Shaping an antibody against an ArsR-family regulator

The target is a bacterial DNA-binding transcriptional regulator of the ArsR family. Its site spans several helices, a pair of strands and the adjoining loops, and the binder is an antibody Fv with a heavy and a light chain.

Target sequence: MTGDVFAALASPVRRELTSLLLSGPRPVNDLAAHFTMSRPSVSEHLRVLRDAGLVTERRHGRRRVYSLEPAPLRELSEWLTPYERFWRERLAGLRDLLDEEDL

Starting design: VH: EVQLVQSGAEVKKPGESLKISCKGSGYTFTSYPIGWVRQMPGKGLEWMGIIYLYWSIIRYSPSFQGQVTISADKSITTAYLQWSSLKASDTAMYYCARASDLDSLFVFDLWGQGTLVTVSS VL: DIVMTQTPLSSPVTLGQPASISCRSSQSLVSSDGDNFLSWLQQRPGQPPRLLITEASNRFSGVPDRFSGSGAGTDFTLKISRVEAEDVGVYYCMQSYDIPYTFGGGTKVEIK

Predicted complex (target, then binder):
């Protein structure tokens, strides 16, 4: 059973991990440099992300390297779509008010 | 050849500053962190801190936080350890070592030859 | 800080005989994936340390098979099956579980 993308990204730590991987594949020590928690704690977060399909692990020589898999993030994007319309309407109203002040 | 070459031995007086170097060659320098380890005369090993070269992030052991400065110059593949004011208790051998993610573990797989620092009146 | 305790402090051995070095940590070094965050280093007289064993039991490249590591959690052992003259030196365990990384006090192996 694969993990839930929403549950996997509920953690600020796991959101930061996915952000760090936007710049390309990274070994766990490079990722861990950004946190004050233990190395095994970072590895556990990466396992949760892997189980949700958000990262993959590959060996490059004797190093374990993690890469972002962005396709599951489509589920989050689709979830946000109706809320985007809600905020767009409020921003359009604010824009109209600001344009009247410029007159 | 993959190696770390450290600067030569130093004889100093208390209160003087010092910057010792560790030059990496034969590998992609910025892909591996560099750690610093102290060995006081006749004693064991003490981890002082590490620089993650790709991110330019530095982590110190609490025992050494504020006592030394770790830095690097990526353009000449060199890491540094530096004191603003040496004490006699800083007399020790100082090693730099390359950190690696062997089996997702943090290990020091390559060591410099060491720099002996002697601080005496 | 994770305290690493090595015994014995000194291990005089007859050439060709085995040596055994113990390392104990003040807390478990095992992750939920079963990885042991322990390595072993050798420091020959007048030389820098060199890596021998990773993850408690994996020999590093170029290390002779007479060196073996075992153990998990808090108790670890390094064994040299047949001590040779070149094996004289000080052996350290190191934990990489959490910062600050810490070493055992060392075990001196010498030929008697």
């Amino acid at each position: 059973m694969t993990g839930d993308v929403f549950a996997a990204l509920a953690s600020p730590v796991r959101r930061e991990l996915t952000s760090l991987l936007l710049s390309g594949p990274r070994p766990v020590n490079d990722l861990a440099a950004h946190f004050t928690m233990s190395r095994p704690s970072v590895s556990e977060h990466l396992r949760v992300l892997r189980d949700a399909g958000l990262v993959t692990e590959r060996r490059h020589g004797r190093r374990r390297v993690y890469s972002l898999e962005p396709a599951p993030l489509r589920e989050l994007s689709e979830w946000l779509t109706p809320y985007e319309r809600f905020w767009r309407e409020r921003l359009a109203g604010l824009r109209d008010l600001l344009d009247e002040e410029d007159l | 050849e993959v190696q770390l070459v450290q600067s030569g031995a130093e004889v100093k007086k208390p209160g003087e500053s010092l910057k010792i170097s560790c030059k990496g060659s034969g590998y992609t320098f910025t892909s591996y962190p560099i750690g610093w380890v102290r060995q006081m005369p006749g004693k064991g090993l003490e981890w002082m801190g590490i620089i993650y070269l790709y991110w330019s992030i530095i982590r110190y052991s609490p025992s050494f936080q504020g006592q030394v400065t770790i830095s690097a110059d990526k353009s000449i593949t060199t890491a540094y350890l530096q004191w603003s004011s040496l004490k006699a208790s800083d007399t020790a051998m100082y090693y730099c070592a390359r950190a690696s993610d062997l089996d997702s573990l943090f290990v020091f797989d390559l060591w410099g030859q060491g720099t002996l620092v002697t601080v005496s009146s | 800080d994770i305290v690493m305790t090595q015994t014995p402090l000194s291990s005089p051995v007859t050439l060709g005989q085995p040596a055994s070095i113990s390392c104990r940590s003040s807390q478990s070094l095992v992750s939920s994936d079963g990885d042991n965050f322990l390595s072993w280093l050798q420091q020959r007289p007048g030389q820098p340390p060199r890596l021998l064993i990773t993850e408690a039991s994996n020999r590093f490249s170029g290390v002779p098979d007479r060196f073996s590591g075992s153990g998990a959690g808090t108790d670890f052992t390094l064994k040299i099956s047949r001590v040779e003259a070149e094996d004289v030196g000080v052996y350290y365990c190191m934990q990489s579980y959490d910062i600050p990384y810490t070493f055992g006090g060392g075990t001196k192996v010498e030929i008697k």

Nothing here is measured in an assay: every structure and every effect on binding is a model's prediction. Residues are numbered sequentially along each chain. Each step mutates the working design, meaning the best so far, and is judged against it.

Is binding lower or higher after heavy R59Y + D101E? Heavy R59 hydrogen-bonds to the backbone of target A33, while heavy D101 bonds to the backbone and side chain of target N29 and rests against target R63. Lower, by prediction, so the pair is dropped. The variant cannot be placed reliably on the target. The longer glutamate may misalign those bonds, or tyrosine may fail to stand in for arginine.

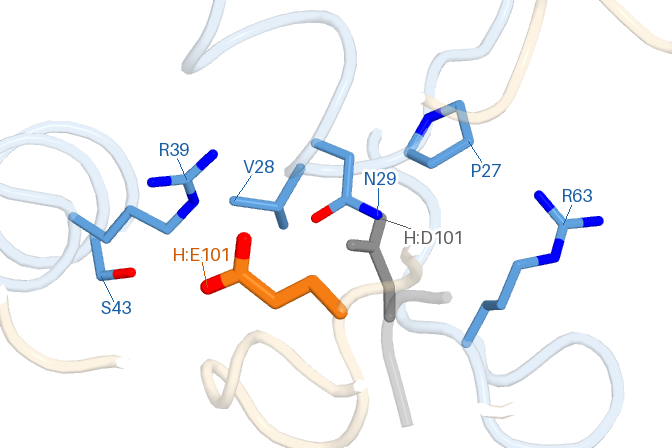
Heavy D101E near target N29, R39 and R63, with the old side chain gray, the new one orange and target residues blue. These views use one predicted model apiece and draw its polar contacts as dashes; the description keeps to bonds found in a majority of the models.

What does heavy L102Q + F106K do to the bound state? These CDR-H3 residues lie against target R62 and N29, respectively. The modelled bound state is destabilised, and the starting design stays. No trustworthy pose emerges, but both mutations make a hydrophobic contact polar, and lysine may be unwelcome at an arginine-rich site.

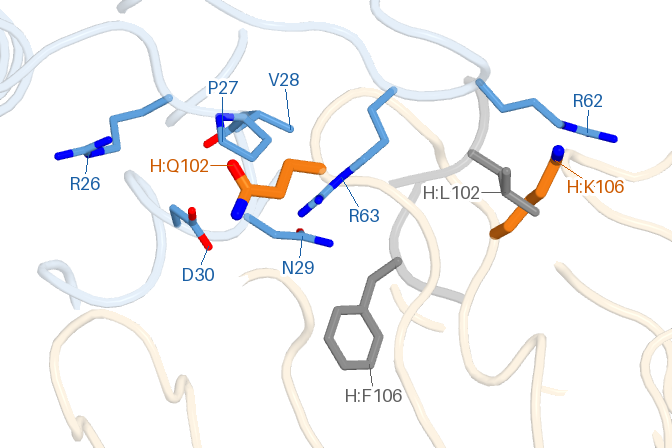
Heavy L102Q + F106K laid onto the earlier pose, near target N29, R62 and R63.

Were the binder to carry light S32T, changing a CDR-L1 serine that hydrogen-bonds to target E44, how would it fare? It is predicted to be on par with the working design, so serine stays. Threonine makes the same bond, probably because it also has a hydroxyl. Elsewhere, heavy D101 slips off target R63.

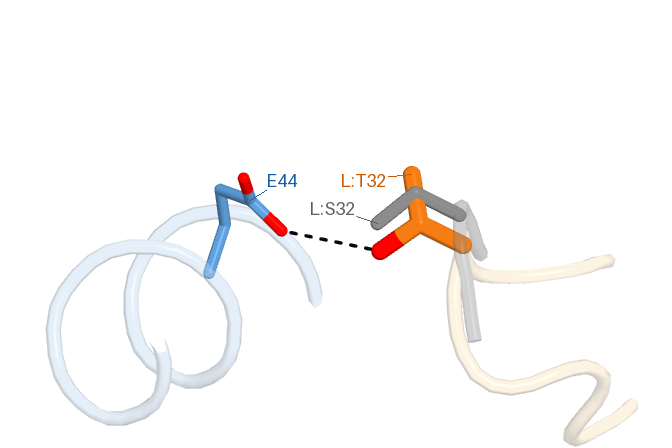
Light S32T beside target E44.

Does binding fall or rise with heavy Y52K, which replaces a CDR-H2 ring resting on target A33? Predicted binding falls, and the mutation is set aside. The new contacts are too uncertain to read, but a flexible, charged lysine plausibly covers alanine's methyl group less well than a ring does.

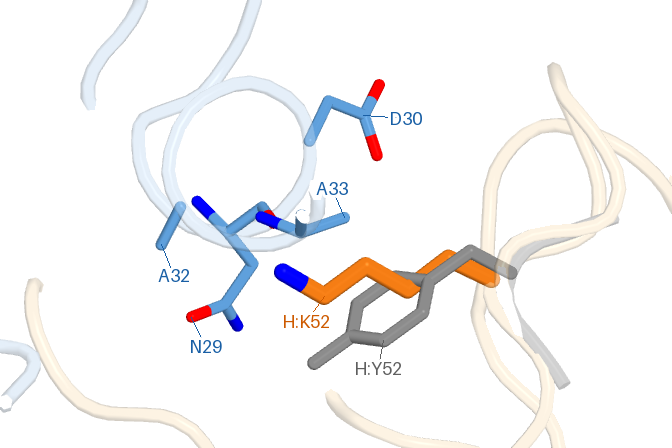
Heavy Y52K laid onto the earlier pose, near target N29, D30 and A33.

How does heavy S31D + S104D + F106L affect the bound state? Heavy S31 and S104 make backbone hydrogen bonds to target R63 and R39, respectively; heavy S104 also bonds to target R64, and heavy F106 leans on target N29. The computed bound state is stabilised, and all three mutations carry forward.

Heavy D104 keeps the backbone bond and forms a salt bridge with target R64. Heavy L106 still covers target N29, whereas heavy D31 only grazes target R26 and R63. Heavy Y52 and S100 now reach target N29, and light T54 bonds to target R62. The new charge pair is an appealing explanation, though no mutation is tested alone.

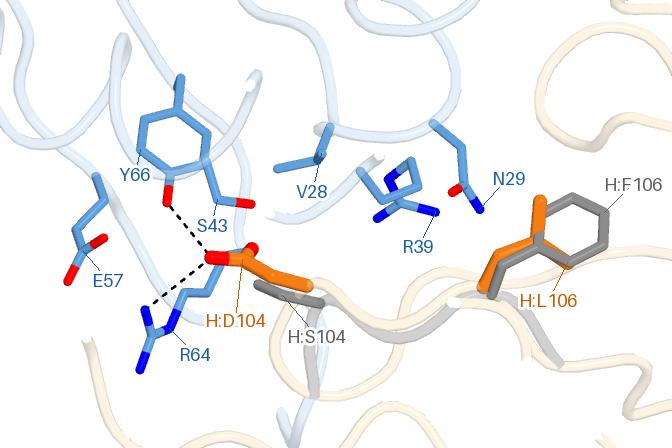
Heavy S104D + F106L among target N29, R39, R64 and Y66.

How would the binder fare with light S31R + F60W? Light S31 sits against target P40, and light F60, in CDR-L2, hardly reaches target R62. About equally well, the model says, so neither is kept. The tryptophan remains peripheral. The arginine retains target P40 and bonds to target S43, but approaches the positive target R64, so repulsion may cancel the gain.

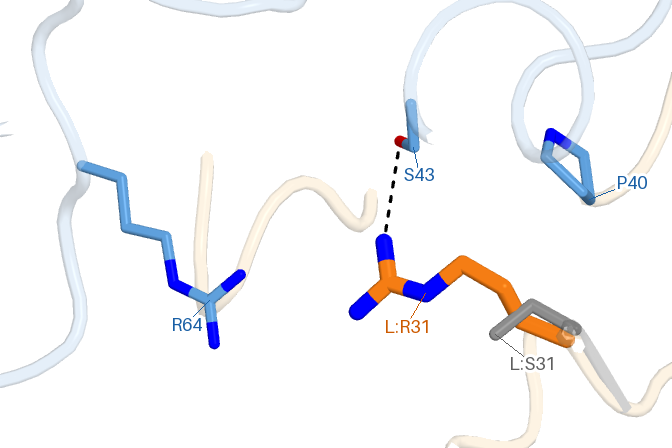
Light S31R with target P40, S43 and R64.

Is binding weaker or stronger after heavy Y54D + light S32H? The CDR-H2 tyrosine lies along target R26, and the serine bonds to target E44. Weaker in the prediction, and the working design stands. The histidine contacts target E44 and bonds to target R47, but the aspartate lands near the similarly negative target D30. That repulsion and the missing ring may outweigh anything the histidine adds.

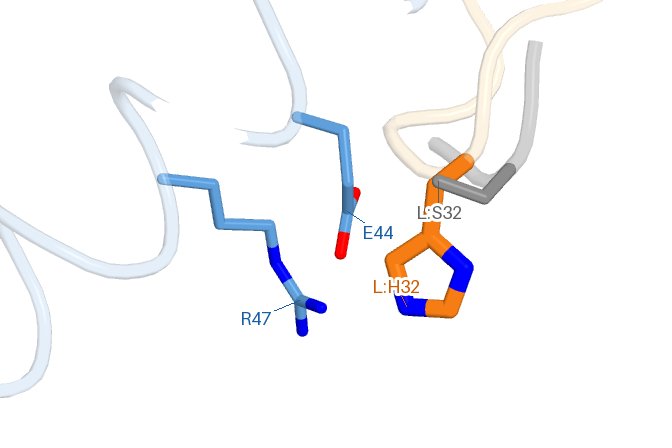
Light S32H beside target E44 and R47.

What is the impact of heavy Y52F + S100A on the bound state? Heavy Y52 covers target N29 and A33, and heavy S100 makes a backbone hydrogen bond to target N29. The bound state is predicted to be stabilised, and both join the working design. Phenylalanine keeps both contacts, suggesting that the hydroxyl is dispensable, while alanine scarcely meets target N29. Heavy D31 gains a salt bridge to target R63 as heavy Y32 lets go of it. The benefit cannot be assigned to either mutation alone.

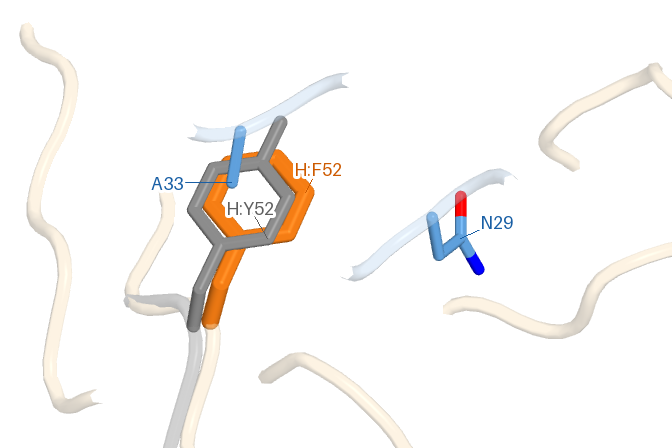
Heavy Y52F against target N29 and A33.

Were the binder to carry heavy W55T + D101N, how would it compare? Heavy W55, in CDR-H2, spreads across target L20, R26, D30 and H34. Heavy D101 bonds to target N29 and now has a salt bridge to target R39. The predicted result is far worse, and both are discarded. There is no dependable pose to inspect, but threonine seems much too small for the surface that tryptophan covers, and asparagine gives up a charge.

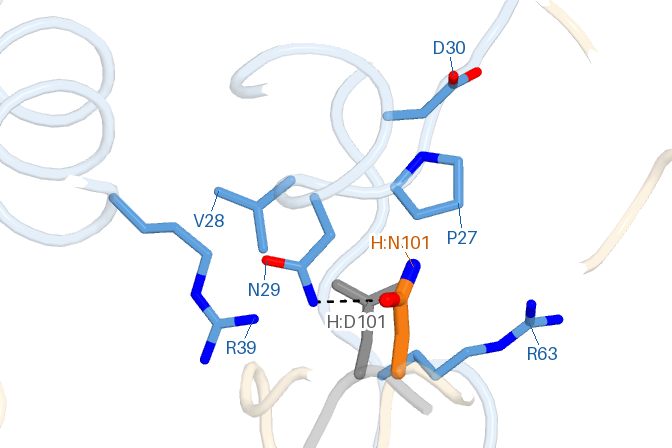
Heavy D101N near target N29, D30, R39 and R63.

Is binding lower or higher after heavy Y54H + I57Y? Heavy Y54 rests on target R26 and D30, and its CDR-H2 neighbour I57 on target A33 and H34. Far lower, as computed, so neither is retained. The model settles on no convincing complex. Histidine may offer too little surface, or tyrosine may crowd the target helix.

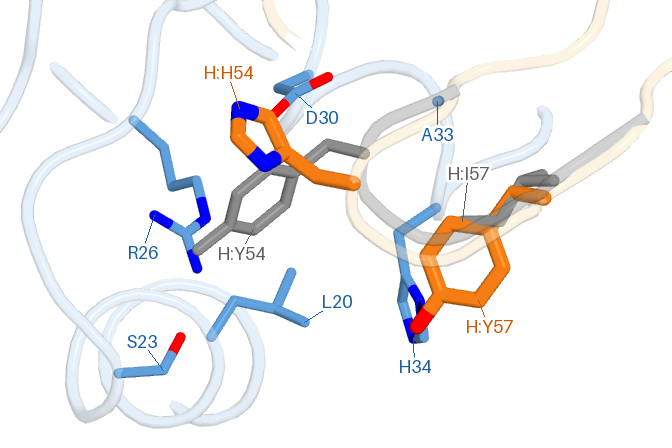
Heavy Y54H + I57Y with target R26, D30, A33 and H34.

How does the bound state respond to heavy W55N + light N58T? The tryptophan covers the patch from target L20 to H34, while light N58, in CDR-L2, just brushes target R62. It is destabilised in the model, and the pair is dropped. Heavy N55 touches and hydrogen-bonds to target H34 but leaves the rest of the patch, and light T58 stays marginal. Losing the broad ring is the likelier cause.

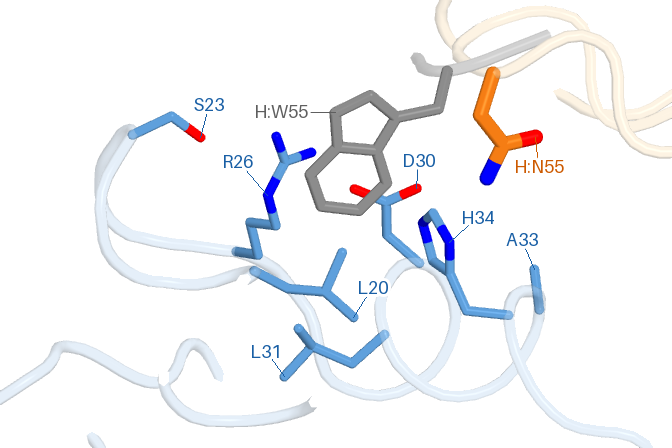
Heavy W55N facing target L20, R26, D30 and H34.

How would heavy D101N fare alone, given the aspartate's bonds to target N29 and salt bridge to target R39? It is expected to match the working design, so aspartate stays. Asparagine loses the salt bridge but preserves the bonds to target N29 and touches target P27. Hydrogen bonding therefore seems to matter more than charge here, which points to heavy W55T as the main source of the earlier large drop.

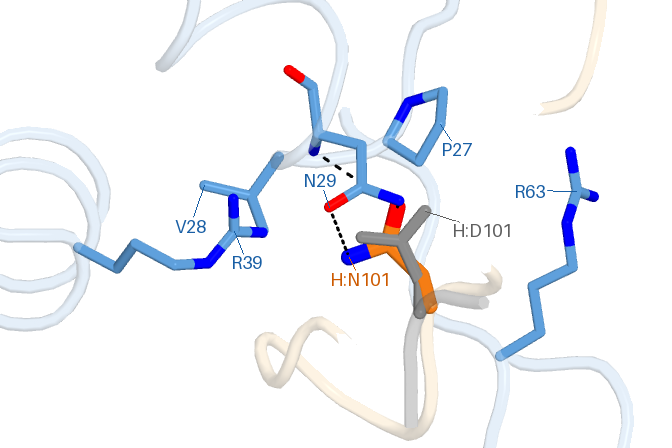
Heavy D101N with target P27, N29 and R39.

Does binding go down or up with light N58T alone, at the fringe of target R62? Up, by prediction, and the mutation is kept. Threonine also makes only a glancing contact, so its own interactions do not explain the gain. Elsewhere, heavy D31 gains a salt bridge to target R26 and heavy W55 reaches target L31. The result implicates heavy W55N in the earlier paired loss.

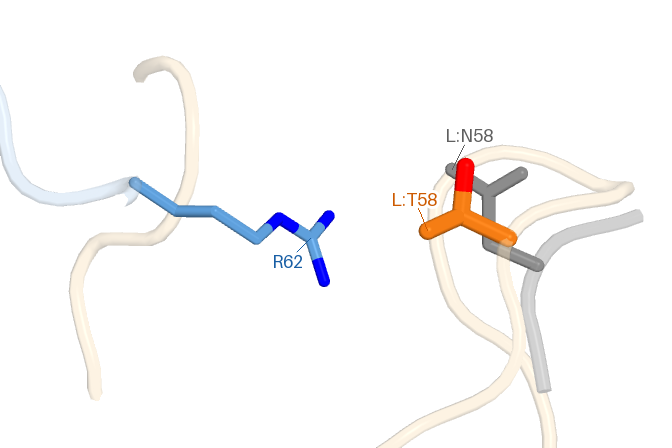
Light N58T beside target R62.

What happens to the bound state with heavy F52S + heavy L106T + light T58D? Both heavy residues lie against target N29, heavy F52 also meets target A33, and light T58 skims target R62. The modelled bound state is greatly destabilised, and all three are rejected. The variant's placement is unresolved. Small polar residues may strip away the packing around target N29, though the light mutation could contribute too.

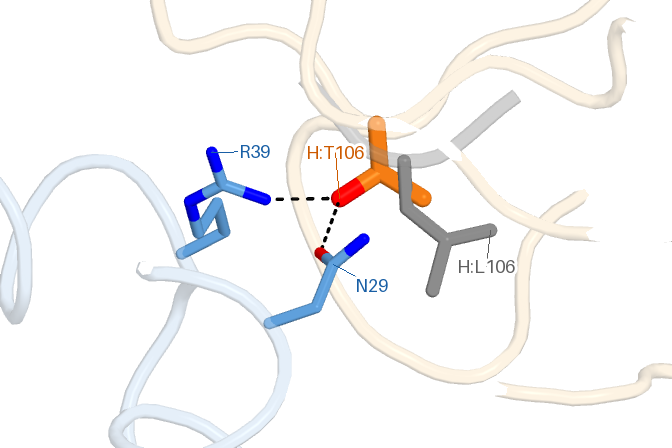
Heavy L106T near target N29 and R39.

Were the binder to carry heavy A100S + light F37Y, how would it fare? The alanine's backbone now bonds to target N29, and the CDR-L1 phenylalanine rests on target R39 and P40. Better than the working design, the model predicts, and both are adopted. Tyrosine keeps the ring's contacts, while the restored serine hardly touches target N29. Heavy D101 regains a bond to target N29, and light S32 loses its bond to target E44. These shifts give no clear reason for the improvement.

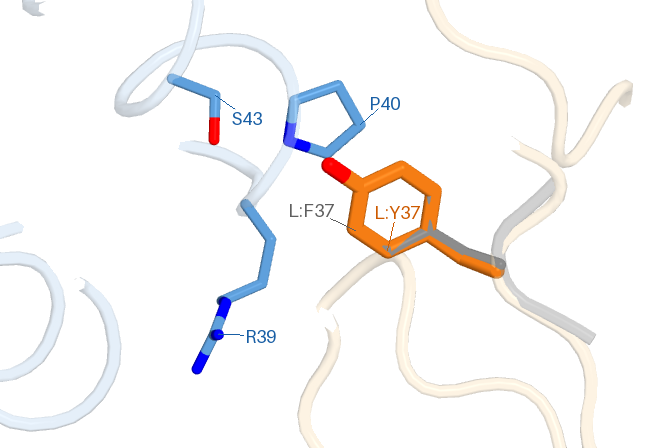
Light F37Y with target R39, P40 and S43.

Which design is best overall? This one, predicted to bind far better than the start, and with a confidently modelled interface. It carries heavy S31D + Y52F + S104D + F106L and light F37Y + N58T.

Final design: VH: EVQLVQSGAEVKKPGESLKISCKGSGYTFTDYPIGWVRQMPGKGLEWMGIIFLYWSIIRYSPSFQGQVTISADKSITTAYLQWSSLKASDTAMYYCARASDLDDLLVFDLWGQGTLVTVSS VL: DIVMTQTPLSSPVTLGQPASISCRSSQSLVSSDGDNYLSWLQQRPGQPPRLLITEASTRFSGVPDRFSGSGAGTDFTLKISRVEAEDVGVYYCMQSYDIPYTFGGGTKVEIK

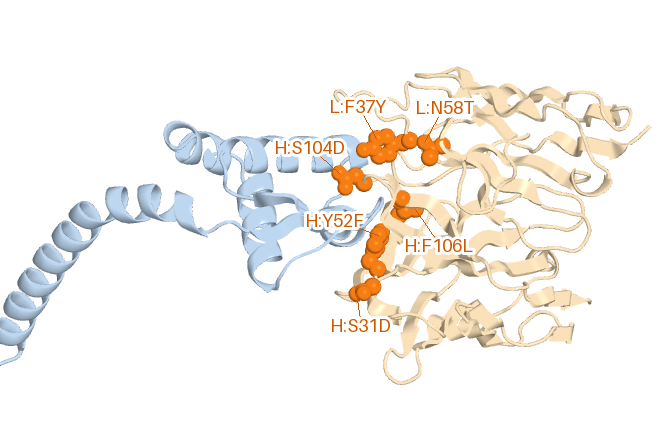
The final complex, with the target pale blue, the binder pale orange and side chains that differ from the start as orange spheres.

What does this target want from a binder? The predictions favor hydrophobic packing from CDR-H2 across the target's L20 to H34 region: tryptophan at heavy 55, an aromatic ring at heavy 52, and, on the evidence of paired changes, tyrosine at heavy 54 and isoleucine at heavy 57. Around target N29, they favor a short hydrogen-bonding aspartate or asparagine at heavy 101 and a hydrophobic residue at heavy 106.

They also favor acidic partners for the target's arginines. In the final model, heavy D31, D103 and D104 pair with target R26, R62 and R64, respectively, and light D33 with target R47. Aromatic rings at light 37 and 97 cover target S38 to P40, and threonine is preferred to asparagine at light 58.

The predictions argue against shrinking heavy W55 or putting lysine at heavy 52. Less certainly, because the mutations come in groups, they disfavor polar replacements at heavy 52, 102 and 106, extra bulk at heavy 57, and a negative charge beside target D30.